The target was 3-ketoacyl-ACP reductase, a bacterial enzyme of fatty acid synthesis, and the binder was a helical minibinder of 91 residues.

Target sequence: MSMQTAQKLAFVTGASGGIGHAIALRLLAEGYAVACGYYAHKASVTELAKAHPTALAVRVDIHSRASICRALKMARAHYGIPVTIVVNNAGIADERPFAAITDAEWDRVLETNLRGAFIVTQEVLHEMQKMGWGRIINIVSIGGQWGGMRQVHYAAAKAGLISFTHSMAKLYSASGITSNAVAPGLVATDMIKKEVRSKHGKAKIASIPIGRLTTPEEVAGTVAFLASDDAASITGQTININGGLLFS

Starting binder sequence: MSEREEFLKKILKRLSAYFDDYNKNVFESLYKNVNSKEELELLLDYLSEQTDDIVEESKESGKFSEEEIRKDMKQIMEEIKTFFEAELKKQ

This is the structural model for those sequences.
């Protein structure tokens, strides 16, 4: 059955990760259909899709335009409506001393964290323009705002994605398409939870103005707000959700 | 029951060796939307991707050999391709 009214279709990349998974769940809870993009770790995405009638698990290699196109066409064919909400969340966050970053490592990080979002956005844009409505939501990082000592390539990619967000807003806001970035700081992940248990980790967390890590669910709530009709006047913005670590 | 529905039921029975209810539902959704060569290619691409997943899972479980899985799925995909190519020519 085709979706004729009200329901919108979101495409979330990196849906197997903690933040991406929480975003997919929250958008489903808001009543959206969600194509949940994964590459290597299908189990969590498949379990999510089995639990939610309007979820679809879609394999996507964010490095490949052909793979992205196939994923988007698959979602369109399954739901009968085009993708008009895109959450560009897929990414990798390799730590490396600056002096040791190789050209291949640099290229891989930029390709995953920046180029992939460009491809996805470019592929959905025509349908958003036809619909006169769209939401481009780019998951960036506090690192893209203030730099990264051991993640120079990641920070550069996320800074580039902030600038990309501005350009999409300038070019396409008149078409009813908003383009916004969400900039988390320290988010409660398994690695960060281990670090918090140490004396140094506890001191680091205490230095966050809210006194705790941001949760993936809090990031997802911001994404859901930006996807909603209530956010129609918010475009070209970077929404910080970092517990007060950075004011911008 | 239409020719498409009879063929679908035959294919779903064969896919049951490899697919759970979720994957069968996705396949059925794509199958029912085939009205062009492009949509047929999407259906076949879905099956090809699931074949790779099933092969990877079988390495851990040992339930089916890689050779058996690929042979069966290739045959299923060729039958689907033949069926729809003939049907689309009638349009």
């Amino acid at each position: 059955m085709s979706m004729q009214t009200a329901q919108k279709l979101a495409f979330v990349t990196g849906a197997s990760g903690g933040i991406g998974h929480a975003i997919a769940l929250r958008l489903l809870a808001e009543g959206y259909a969600v194509a949940c993009g994964y590459y290597a770790h299908k189990a969590s995405v498949t379990e999510l899709a089995k639990a939610h009638p309007t979820a679809l698990a879609v394999r996507v290699d964010i490095h490949s335009r052909a793979s992205i196109c196939r994923a988007l066409k698959m979602a369109r064919a399954h739901y009968g409506i085009p993708v008009t909400i895109v959450v560009n969340n897929a990414g990798i966050a390799d730590e490396r001393p600056f002096a040791a970053i190789t050209d291949a490592e640099w290229d891989r990080v930029l390709e995953t964290n920046l180029r992939g979002a460009f491809i996805v956005t470019q592929e959905v844009l025509h349908e958003m323009q036809k619909m006169g409505w769209g939401r481009i939501i780019n998951i960036v990082s506090i690192g893209g705002q203030w730099g990264g000592m051991r993640q120079v390539h990641y920070a550069a990619a996320k800074a580039g994605l902030i600038s990309f967000t501005h350009s999409m807003a300038k070019l396409y806001s008149a078409s009813g398409i908003t383009s916004n970035a969400v900039a988390p700081g320290l988010v409660a992940t398994d690695m960060i939870k281990k670090e918090v248990r140490s004396k140094h980790g506890k001191a680091k967390i205490a230095s966050i103005p809210i006194g705790r890590l941001t949760t993936p669910e809090e990031v997802a709530g911001t994404v859901a707000f930006l996807a909603s009709d209530d956010a129609a006047s918010i475009t070209g913005q970077t929404i910080n959700i970092n517990g007060g670590l950075l004011f911008s | 029951m239409s020719e498409r529905e009879e063929f679908l039921k035959k294919i779903l029975k064969r896919l049951s060796a490899y697919f759970d209810d979720y994957n069968k539902n996705v396949f059925e959704s794509l199958y029912k939307n085939v009205n062009s060569k492009e949509e047929l290619e999407l259906l076949l691409d879905y099956l090809s991707e699931q074949t790779d997943d099933i092969v990877e899972e079988s390495k851990e479980s040992g339930k089916f050999s890689e050779e058996e899985i690929r042979k069966d799925m290739k045959q299923i995909m060729e039958e689907i391709k033949t069926f729809f190519e003939a049907e689309l020519k009638k349009q």

The site spanned helices and strands of the target. It combined nonpolar residues (A49, L56, M74, A77) with H78 and many basic side chains (K42, K50, R59, R70, K73). The starting binder met it mainly through helix 2, carrying Y22, V26, S29, L30 and N33, and helix 3, carrying E38, L42, Y46 and D53. Nothing was measured in the laboratory: structures and outcomes alike were computed predictions. Each trial altered the working design, the best so far, and was compared with it.

Trial 1 made the substitution D45H in binder helix 3, where the aspartate only grazed the target's R70. The variant was superior by the score and became the working design. H45 lay against R70, suggesting that a flat imidazole ring offered the arginine a more useful surface than the short carboxylate had, despite the loss of a complementary charge.

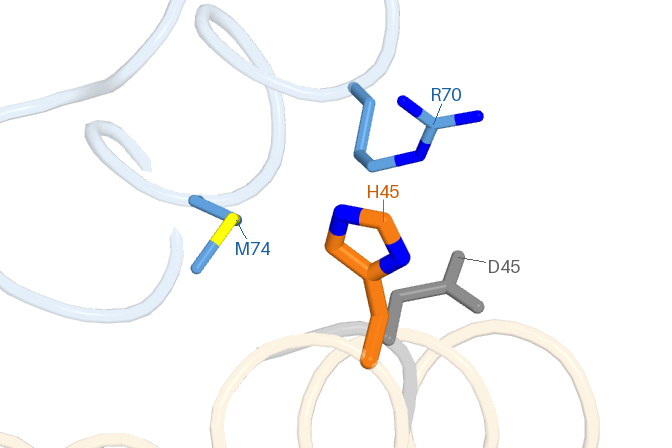
D45H near target R70 and M74, with the old side chain in gray, the new one in orange and target residues in blue. Dashes in these pictures mark polar contacts in a single prediction; the discussion ignores those that don't recur across predictions.

Trial 2 tested S29R in helix 2. The serine had rested against target H78 and hydrogen-bonded to it. By the score, arginine was inferior, and S29 stayed. R29 still touched H78, but its hydrogen bond went to that residue's backbone. A long, positive side chain probably suited this basic surface less well than a small hydroxyl.

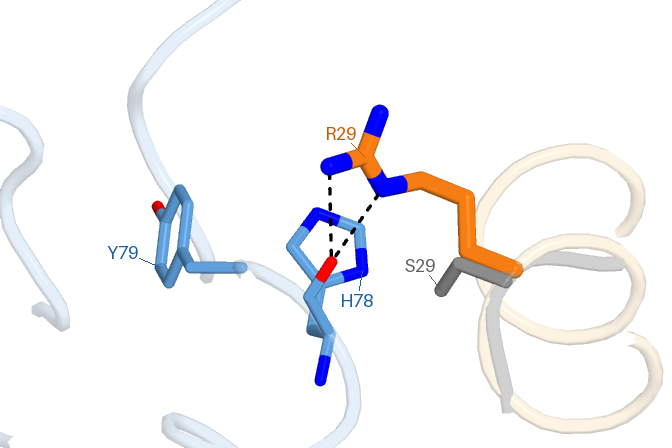
S29R beside target H78 and Y79.

In trial 3, L30I replaced a helix 2 leucine that sat against target M74 and A77. The score was essentially unchanged, so leucine was retained. I30 kept the contact with M74 but not with A77, which suggested that nonpolar contact with the methionine was the more important part.

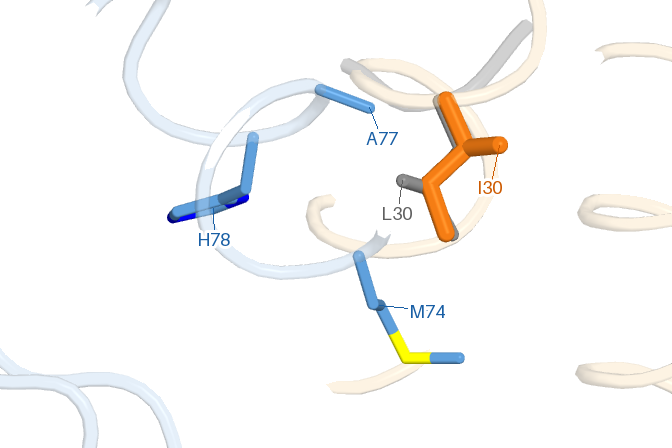
L30I with target M74, A77 and H78.

Trial 4 introduced L42T in helix 3, where the leucine leaned on target R70 and K73. The two designs scored about level, and the substitution was not kept. T42 touched M74 instead. The shorter, beta-branched side chain seemed to have traded one set of contacts for another of similar worth.

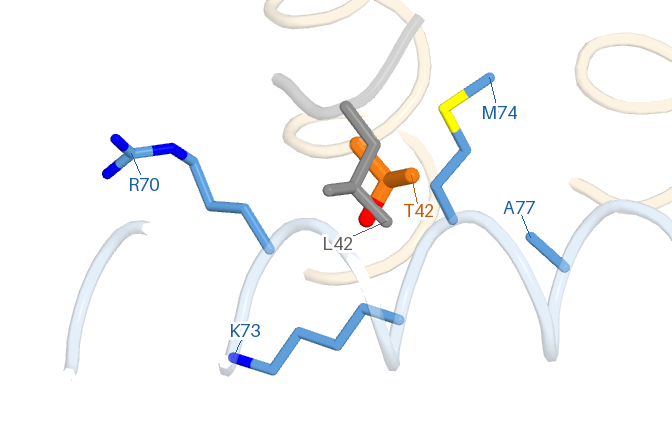
L42T among target R70, K73, M74 and A77.

Trial 5 combined Y22W and Y46V. In helix 2, Y22 had lain across target A49 and K50 and hydrogen-bonded to the backbone of A57, while Y46 in helix 3 had covered target M74. The pair was far inferior by the score and was discarded. The variant could not be placed reliably on the target, so its contacts were unknown. Tryptophan lacks the tyrosine hydroxyl and valine has much less reach than an aromatic ring, so either change, or both, could have been responsible.

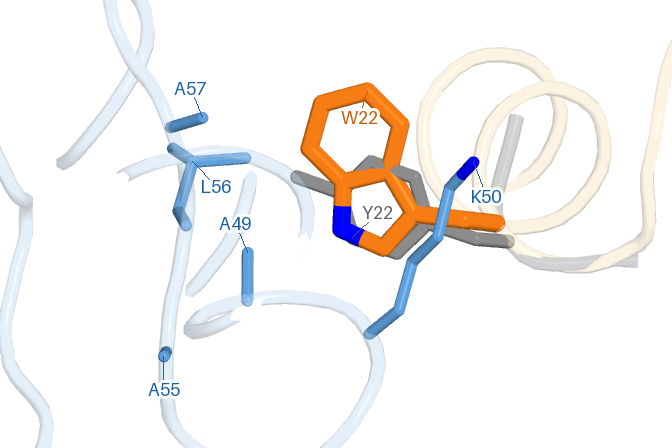
Y22W, with the variant overlaid on the earlier design's pose, near target A49, K50, L56 and A57.

Trial 6 shortened a helix 3 side chain with E49D. The glutamate had made only glancing contact with target R59. The score put the variant far below the working design, which kept E49. D49 settled against R59, while elsewhere binder S29 lost its packing against target H78. Drawing a shorter acid toward R59 may have shifted the binder, although the contacts did not fully explain so large a drop.

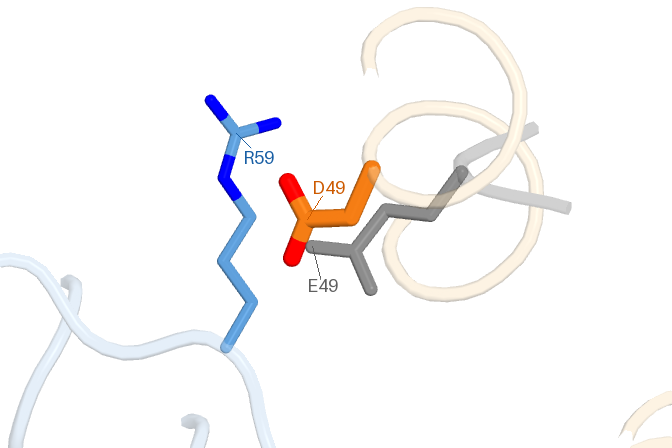
E49D next to target R59.

Trial 7 tried L42M, again replacing the leucine that touched target R70 and K73. Methionine proved far inferior by the score and was dropped. M42 held on to K73 alone. Losing R70 was unlikely to be the whole reason, since threonine had lost it without penalty. Unlike threonine, however, methionine gained no contact with M74, and its flexibility may have added a cost.

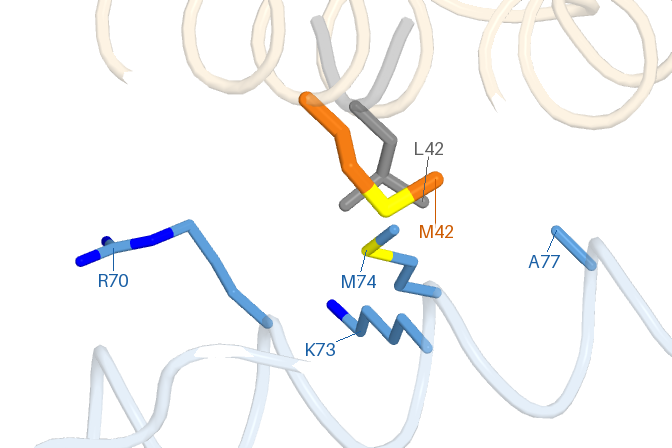
L42M with target R70, K73, M74 and A77.

The substitution in trial 8 was D53I, at a helix 3 aspartate that lay against target K42 and formed a salt bridge with it. The result was inferior by the score, and D53 remained. Isoleucine still touched the lysine but could not pair with its charge, so the salt bridge was probably what made aspartate useful here.

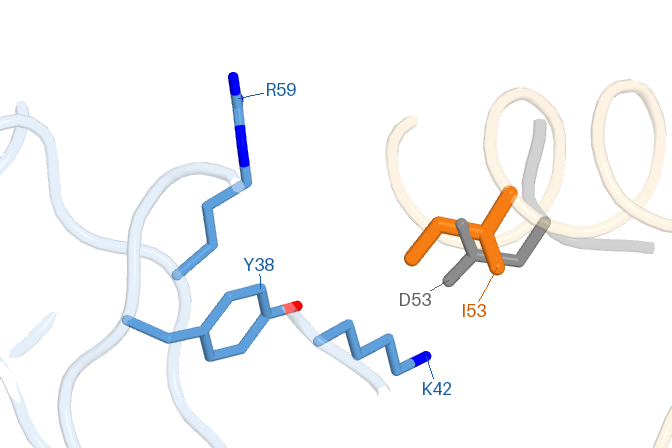
D53I near target Y38, K42 and R59.

Trial 9 made E38Q in helix 3, neutralizing a glutamate that contacted target K73 and formed a salt bridge with it. The score hardly moved, and the working design kept E38. Q38 had no lasting contact with the target. That salt bridge apparently contributed little, as is common for ion pairs exposed to water.

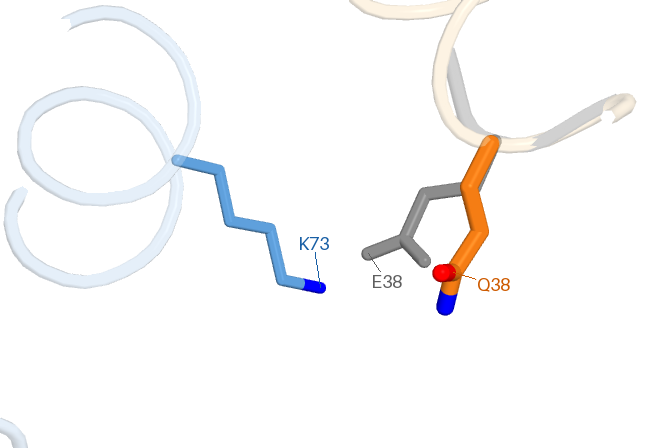
E38Q beside target K73.

Trial 10 paired L42V with I80V. Binder L42 had been touching target R70 and K73, whereas I80, in helix 4, had no persistent contact with the target. Together the substitutions were superior by the score, and both entered the working design. V42 nestled against K73 and M74, and V80 stayed off the interface. Valine may have combined threonine's access to M74 with a wholly nonpolar surface, but an effect of V80 within the binder could not be separated from this.

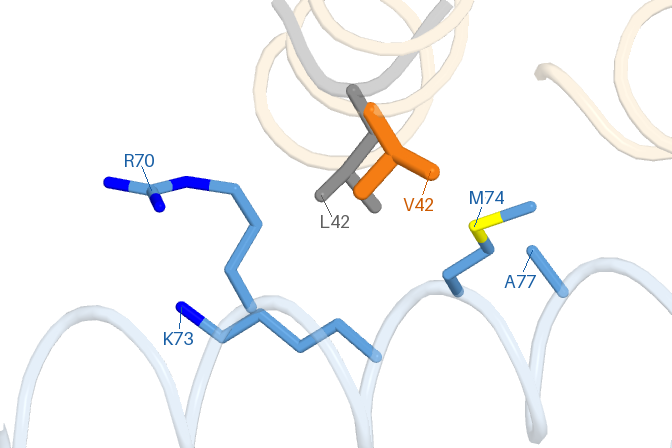
L42V among target R70, K73, M74 and A77.

Trial 11 applied V42L and E57S, both in helix 3. The valine had contacted target K73 and M74, and the glutamate had just brushed target K42. This variant was inferior by the score, and neither change was carried forward. L42 returned to R70 and K73, giving up M74, and S57 made no stable contact. Binder L30 also lost its contact with target H78. This fitted a preference for valine at binder position 42, though removing an acid near the target lysine might also have mattered.

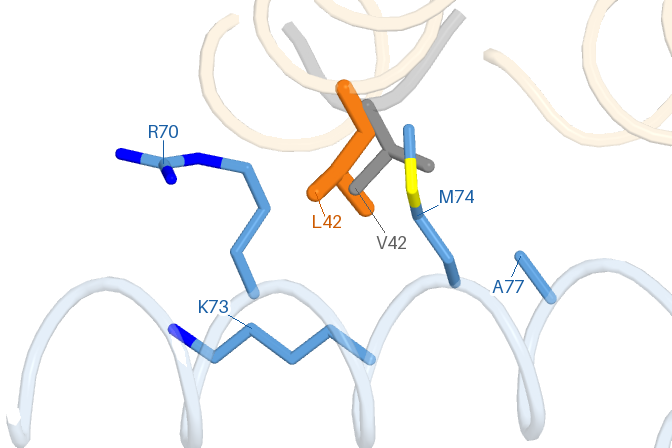
V42L with target R70, K73, M74 and A77.

In trial 12, E38K reversed the charge of the glutamate paired with target K73. Lysine came out inferior by the score and was not adopted. K38 found no steady partner on the target. Since glutamine had given up the same salt bridge at no evident cost, the likelier cause was repulsion from placing a positive charge near K73.

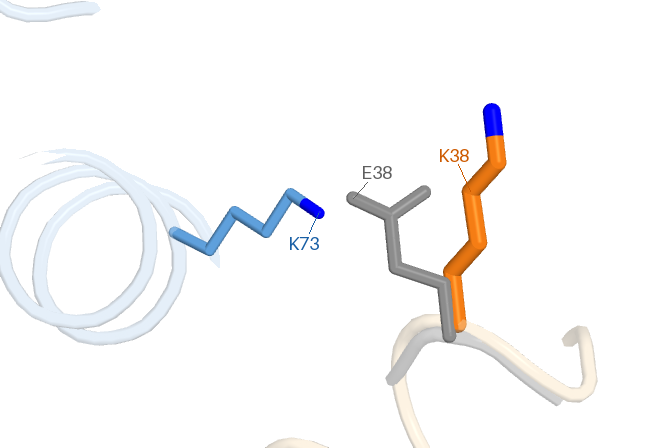
E38K beside target K73.

Trial 13 introduced N23H in helix 2, where the asparagine had no consistent contact with the target. By the score the variant was superior, and it became the working design. H23 hydrogen-bonded to target K42. Binder Q50 gained a hydrogen bond to the same lysine, and binder Y22 now also reached target T46. The histidine probably helped hold the lysine between helices 2 and 3, improving the fit nearby.

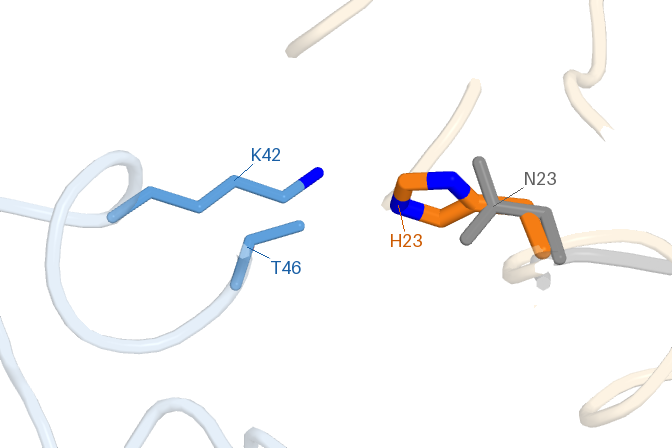
N23H near target K42 and T46.

Trial 14 tested L30Q, at a leucine then in contact with target M74, A77 and H78. The substitution was far inferior by the score, so L30 stayed. Q30 touched M74 and hydrogen-bonded to its backbone, but no longer met A77 or H78, and binder Y22 came away from target T46. Isoleucine had been tolerated with M74 as its only contact, which pointed to polarity as the problem. The new hydrogen bond probably did not repay the cost of taking an amide out of water into a nonpolar patch.

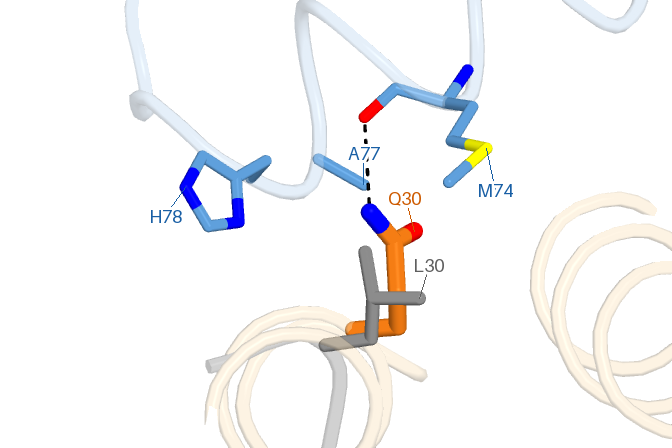
L30Q with target M74, A77 and H78.

Trial 15 made Q50D in helix 3, replacing the glutamine that hydrogen-bonded to target K42. Aspartate was inferior by the score and was set aside. D50 did form a salt bridge with K42. Because binder D53 already paired with that lysine, another acid may have added little attraction while crowding negative charge beside binder E49 and D53.

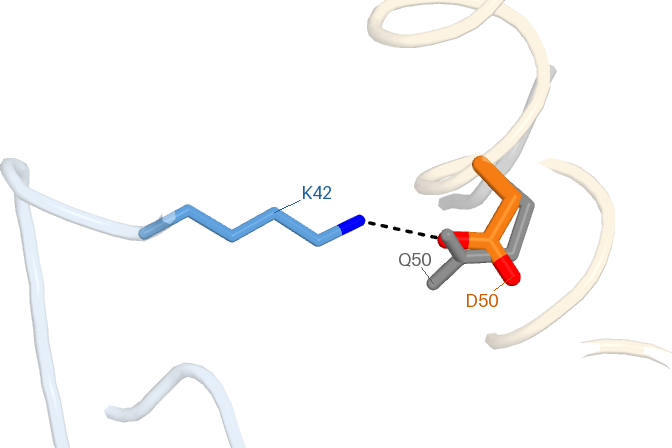
Q50D next to target K42.

The best design overall was the one from trial 13, carrying N23H, L42V, D45H and I80V. It was far superior to the starting design by the score, and its interface was predicted with confidence.

Final binder sequence: MSEREEFLKKILKRLSAYFDDYHKNVFESLYKNVNSKEELEVLLHYLSEQTDDIVEESKESGKFSEEEIRKDMKQIMEEVKTFFEAELKKQ

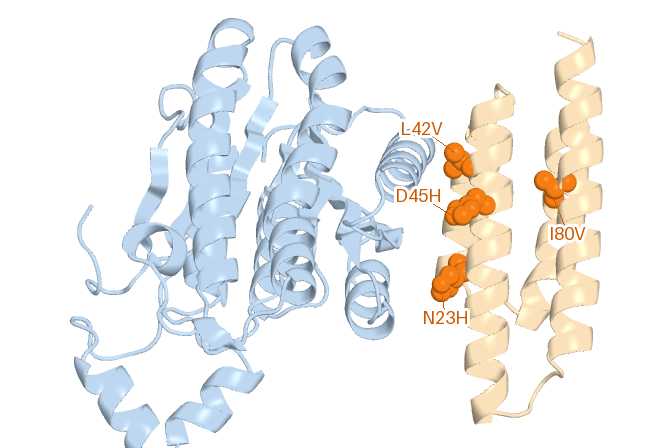
The whole final complex, with the target in pale blue, the binder in pale orange and the side chains that differ from the start as orange spheres.

Taken together, the predictions favored a binder that covered the target's M74 patch with nonpolar side chains, supplied here by L30, V42 and Y46. Binder position 30 accepted leucine or isoleucine. Position 42 did best with valine, although valine was only tested alongside I80V. Binder Y22 lay over target T46, A49 and K50 and bonded to the backbone of A57, and the predictions favored keeping both tyrosines, which were only replaced together. Binder D20, V26 and N33 contacted target K50, L56 and A77 respectively, but were never varied.

Around the target's polar residues, the predictions favored well-placed partners over negative charge alone. Target K42 was best served by an acid at binder position 53 together with hydrogen bonds from H23 and Q50. Target R70 was suited by histidine at position 45, target H78 by a small serine at 29, and target R59 by glutamate rather than aspartate at 49. Position 38 could be glutamate or glutamine. The binder changes to avoid, by these predictions, were a positive charge at 29 or 38, a polar amide at 30, methionine at 42, a shortened acid at 49, an extra acid at 50 and a nonpolar replacement for the acid at 53.